Biochemist: A glycine near the tip of the target's tail marks one edge of the site. The target is a bacterial molybdopterin synthase sulfur carrier subunit: MKIKVKYFLNFKKISGHSKEELFFKNEEVNVQDVFKVLNNKYQIEYKKVVSTGIVMVNNRSINQLKKENTILKDGDELIILPMISGG

The binder is a nanobody, numbered sequentially, and starts as: QVKLEESGGGSVQTGGSLRLTCAASGRSIRILFMGWFRQAPGKEREFVSGILWSDGRTGYADSVKGRFTISRDNAKNTVDLQMNSLKPEDTAIYYCAAIARYEDDPRGDTYMYWGQGTQVTVSS

Computed backbone of the complex, before any changes:
């Protein structure tokens, strides 16, 4: 399963990428699984991101879905953007 | 191609007000986020305010809370930033930013777009 991650602003600087493709062997992958990889690679922690920014899957905020338990499909795009909630 | 057009910048005295407007244009665009960033001389670009298009959630930097108000017009794909009680520290180039995708793009890729910036100068 391939998941596309897009990094904006501070996350682009932290990761060294504007975008990245992550590959999972599992048949079922959720947002939490993606963040385990992001935390391992870049110390981008799910709880910190959602408290100060946005996590989106394709066109929707994960708050409108199942949050960290949102199931992803092959080719889905995960977007992380800092600083939406104020300073 | 998404285009962001900013207006409303200028010079005011401390305590004054300005209203910035940004309009996003492009064929068949879906906006996910629009907002404002600013960059003062010798400093990094910083978040000012933004709005999430899906649910209308707004955010503000601590330095502008209570003084600035962001609003949107979904039909026109515009955001306005009402800036009240301006201080010399608010002097910067203000950039509109948008995260958007083309609805007619088969791949559905999402990109971040930036305006050219508008100068805001607040004198003592």

Structural biologist: Every structure and binding outcome here comes from computation, not measurement. Each nanobody mutant is compared with the reference, the best design so far.

Biochemist: Is predicted binding worse or better with T110Y?

Structural biologist: Worse. In CDR3, T110 hydrogen-bonds to the target's K6 through its backbone, bonds to target E77 and rests against target I79. With tyrosine there is no reliable pose, perhaps because the ring is too bulky.

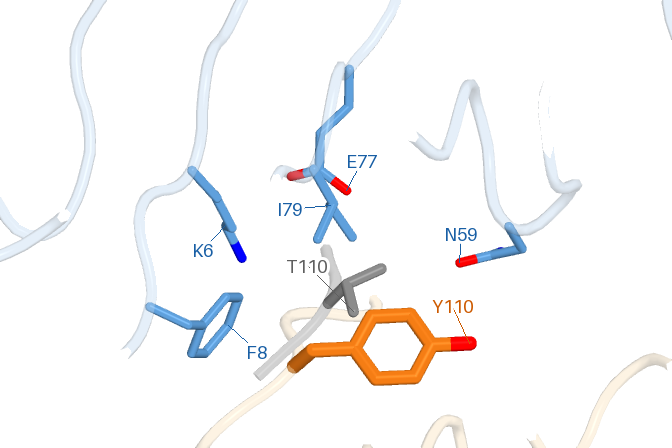
T110Y near target K6, E77 and I79, with the old side chain gray, the new one orange and target residues blue. The close-ups each come from a single predicted structure, whose polar contacts are dashed; the description keeps to bonds found in a majority of the models.

Biochemist: Does R30K help or harm modelled binding?

Structural biologist: Neither, really. Both long, positive side chains lie against the target's N59 from CDR1, so they seem interchangeable. The starting design remains the reference.

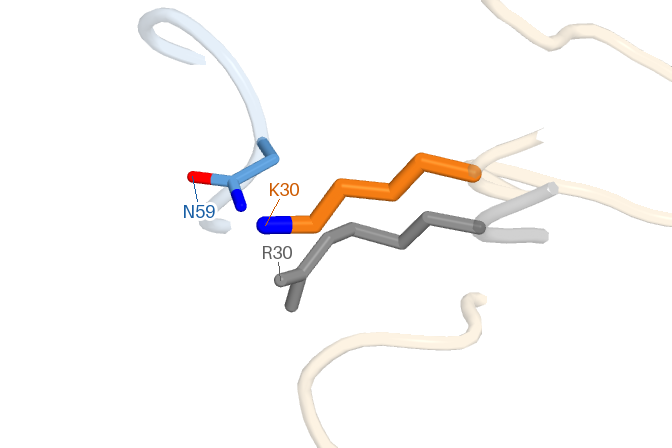
R30K beside target N59.

Biochemist: Is D109Y expected to enhance binding?

Structural biologist: No, it reduces predicted binding. D109 in CDR3 forms a salt bridge with the target's K4, though it also sits near the like-charged target E77. The mutant cannot be placed with confidence, so whether tyrosine offers anything in exchange is unclear.

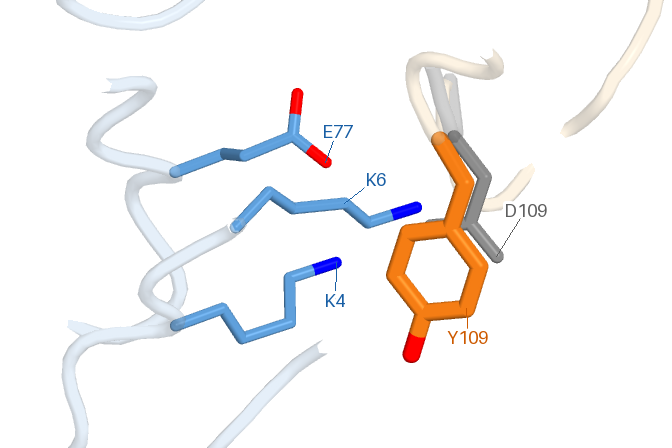
D109Y with target K4, K6 and E77.

Biochemist: Is computed binding weaker or stronger with R101K?

Structural biologist: Neither; it is about unchanged, and the mutation is not kept. R101 in CDR3 hydrogen-bonds to target N59 and pairs with target E77. The shorter lysine only grazes them, and the salt bridge from nanobody E44 to target K13 also goes. The contacts don't explain why this costs so little.

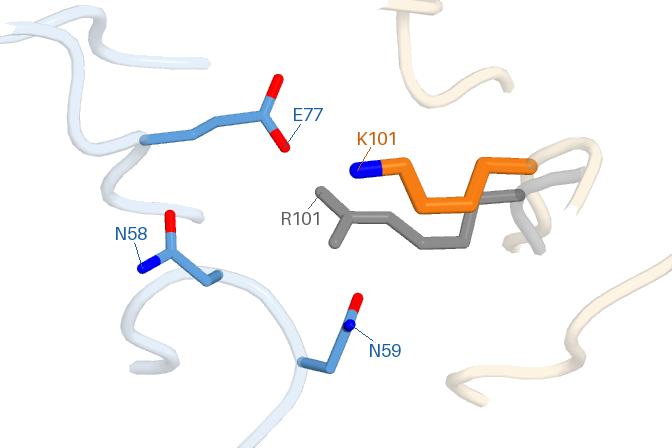
R101K near target N58, N59 and E77.

Biochemist: Tell me plainly whether L32N/G50I/R101L helps or harms predicted binding.

Structural biologist: It harms it greatly, leaving no dependable pose. L32 in CDR1 normally covers target M56 and N59, G50 in CDR2 just brushes target I84, and R101 pairs with target E77. Added polarity, added bulk or lost charge could each matter, but none is isolated.

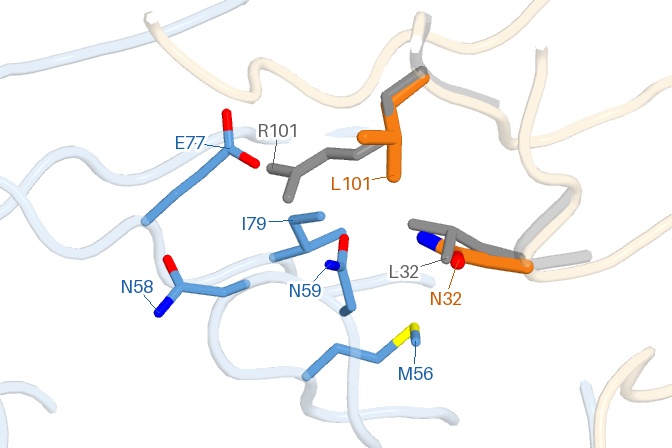
L32N and R101L near target M56, N59 and E77.

Biochemist: Does D109W enhance modelled binding?

Structural biologist: Yes, by a large margin, and it becomes the reference. Tryptophan trades the salt bridge to target K4 for packing across target K4, K6, K19 and E21, while nanobody G108 gains a backbone hydrogen bond to K4. Those target side chains have charged tips but hydrocarbon stems, which a broad indole can cover. Since tyrosine does poorly, the fit probably demands more than just an aromatic ring.

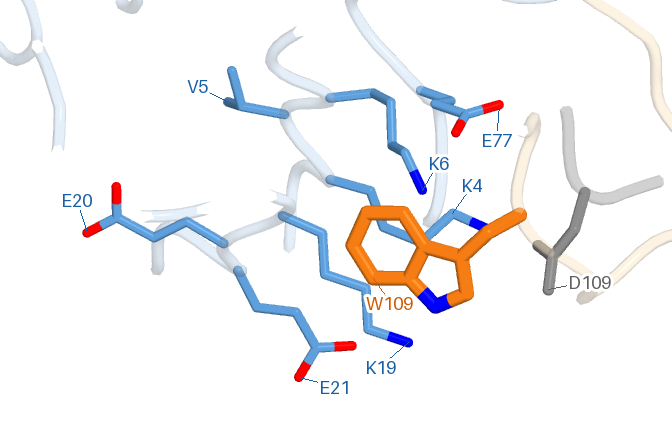
D109W among target K4, K6, K19 and E21.

Biochemist: Is binding predicted to be worse or better with L52R?

Structural biologist: Far worse, with no trustworthy pose. L52 in CDR2 nestles against the target's I54, M56 and I84. Arginine would presumably bury a charge on that hydrophobic patch.

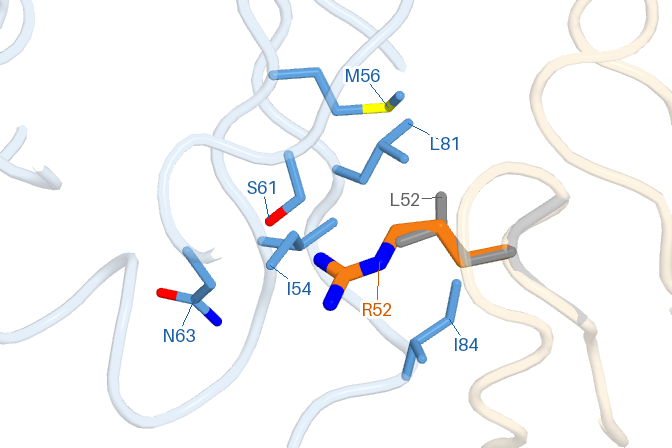
L52R near target I54, M56 and I84.

Biochemist: Does Y111H help or hurt computed binding?

Structural biologist: Neither, so tyrosine stays. Y111 in CDR3 hydrogen-bonds to target K19, whereas histidine only skims target K6 and F8. That hydrogen bond appears dispensable.

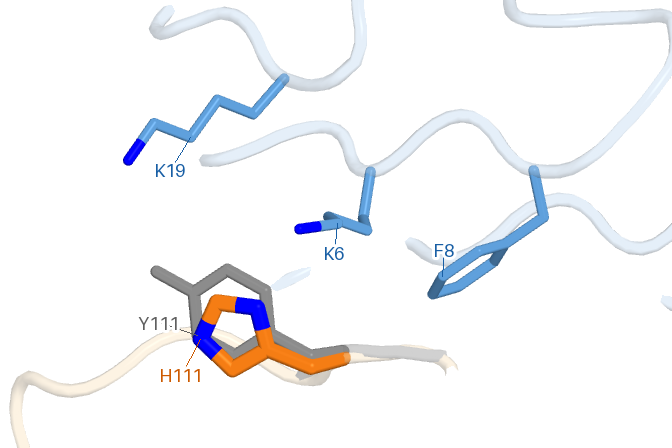
Y111H with target K6, F8 and K19.

Biochemist: Should we expect T58G to enhance binding?

Structural biologist: No, predicted binding is essentially unaltered, and the reference stands. T58 in CDR2 hardly reaches target I84, and glycine makes only glancing contact with target G87. There is apparently little to lose.

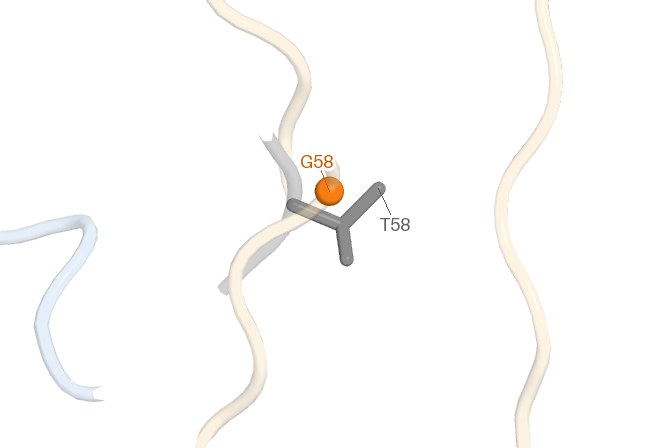
Close-up of T58G.

Biochemist: Is modelled binding worse or better with T110S?

Structural biologist: Better, and it joins D109W in the reference. Serine keeps the backbone hydrogen bonds to target K6 and E77 and the side-chain bond to E77, but gives up packing on target I79. Framework F47 also gains contact with target I84. Shedding the methyl group may ease a tight fit, consistent with tyrosine's poor showing here.

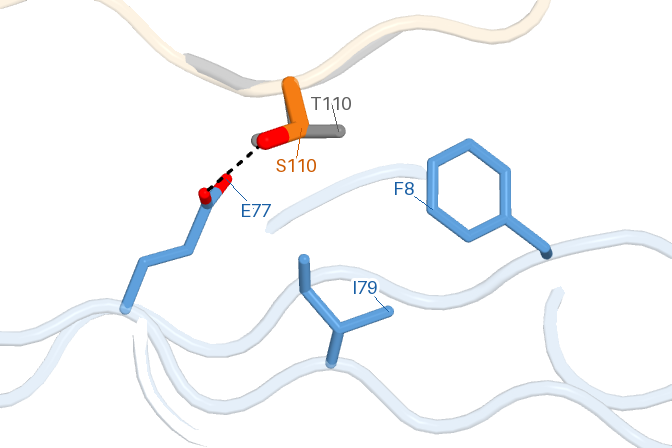
T110S near target F8, E77 and I79.

Biochemist: Does S54Y help or harm in the binding prediction?

Structural biologist: Neither, really, and the reference is unchanged. S54 in CDR2 hydrogen-bonds to target Q64; tyrosine instead leans on target R60 and Q64. It looks like an even trade.

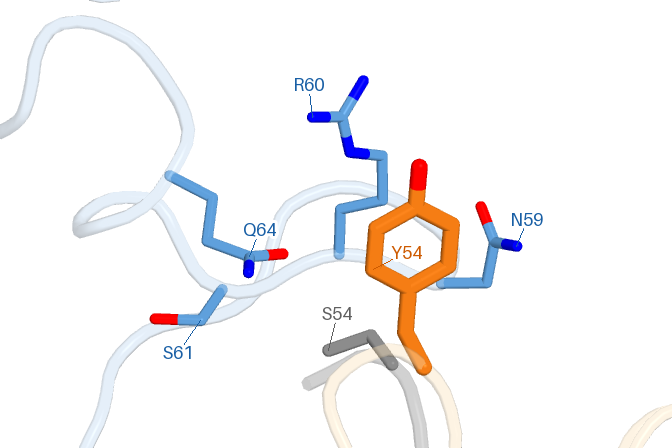
S54Y beside target R60 and Q64.

Biochemist: Does F33V strengthen computed binding?

Structural biologist: No, it stays about level, and phenylalanine is retained. F33 in CDR1 touches target L81 and I84, while valine reaches only L81. A smaller hydrophobic side chain seems sufficient.

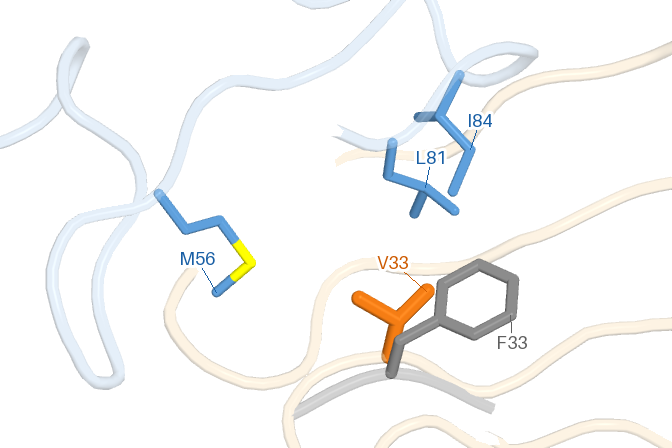
F33V with target M56, L81 and I84.

Biochemist: Is expected binding worse or better with W109R?

Structural biologist: Much worse, and the pose becomes uncertain. Tryptophan's cover over target K4, K6, K19 and E21 is removed, and a positive charge would probably be unwelcome among those lysines.

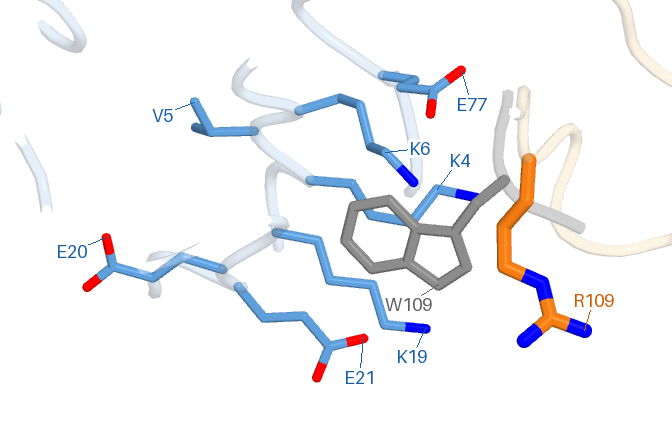
W109R among target K4, K6, K19 and E21.

Biochemist: Tell me whether L32V/S54Y/Y111E helps or harms modelled binding.

Structural biologist: It helps, and all three enter the reference. V32 keeps leucine's contacts with target M56 and N59. Y54 swaps the hydrogen bond to target Q64 for packing on target N59 and R60. E111 replaces the bond to target K19 with a salt bridge to target K6. That charge pairing is plausible as a contributor, and S54Y alone is neutral, but the credit belongs to the set.

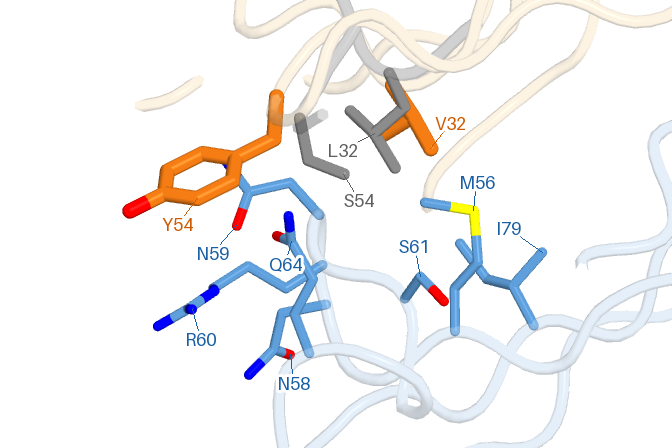
L32V and S54Y near target M56, N59 and R60.

Biochemist: Is G108D predicted to enhance binding?

Structural biologist: No, to reduce it, so glycine stays. This CDR3 position keeps its backbone hydrogen bond to target K4. Elsewhere, nanobody D55 gains a bond to target Q64 and nanobody L52 loses contact with target I54. The loop may need glycine's flexibility, though the contacts don't settle it.

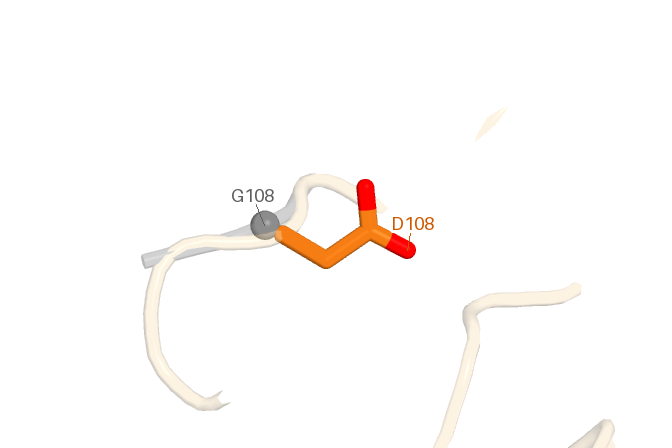
Close-up of G108D.

Biochemist: Is computed binding worse or better with S110D?

Structural biologist: Worse. Aspartate packs against target E77 and I79, but loses serine's backbone bond to target K6 and side-chain bond to E77. It also puts a negative charge beside that glutamate, which probably repels it.

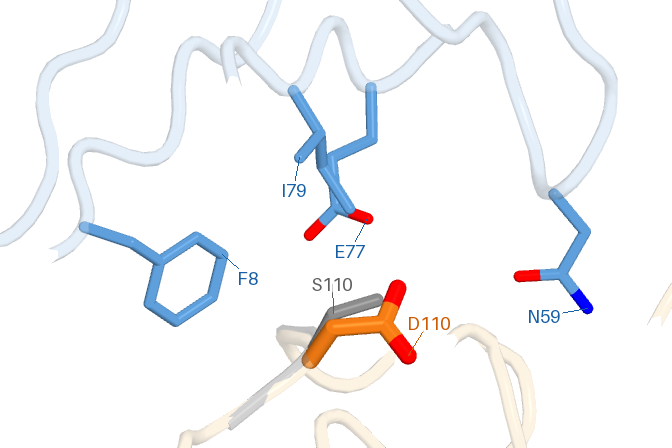
S110D near target E77 and I79.

Biochemist: Which design comes out best overall?

Structural biologist: The L32V/S54Y/D109W/T110S/Y111E mutant, with a confidently modelled interface and predicted binding far better than the start: QVKLEESGGGSVQTGGSLRLTCAASGRSIRIVFMGWFRQAPGKEREFVSGILWYDGRTGYADSVKGRFTISRDNAKNTVDLQMNSLKPEDTAIYYCAAIARYEDDPRGWSEMYWGQGTQVTVSS

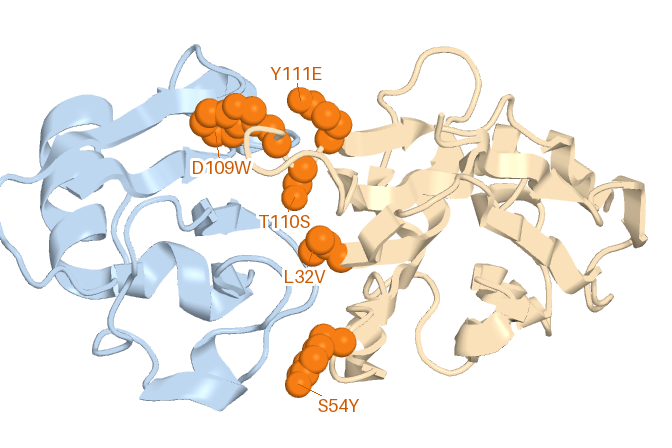
The final complex, with the target pale blue, the nanobody pale orange and side chains that differ from the start as orange spheres.

Biochemist: What does this target want from a binder?

Structural biologist: In CDR3, the predictions favor tryptophan at 109 across the target's lysine-rich strands, glycine at 108, and a small hydroxyl side chain at 110 bonding to target E77. Glutamate at 111, paired with target K6, works as part of a combination.

They also favor keeping hydrophobic cover, notably nanobody L52 on target I54, M56 and I84. Nanobody I99, M112, F37 and W114 together cover target F8, L9 and L81, and nanobody F47 meets target M83 and I84, although these positions are untested. Nanobody positions 30, 33, 54, 58 and 101 each tolerate a substitution. The things to avoid are arginine at 52 or 109, tyrosine at 109, aspartate at 108, and bulk or negative charge at 110.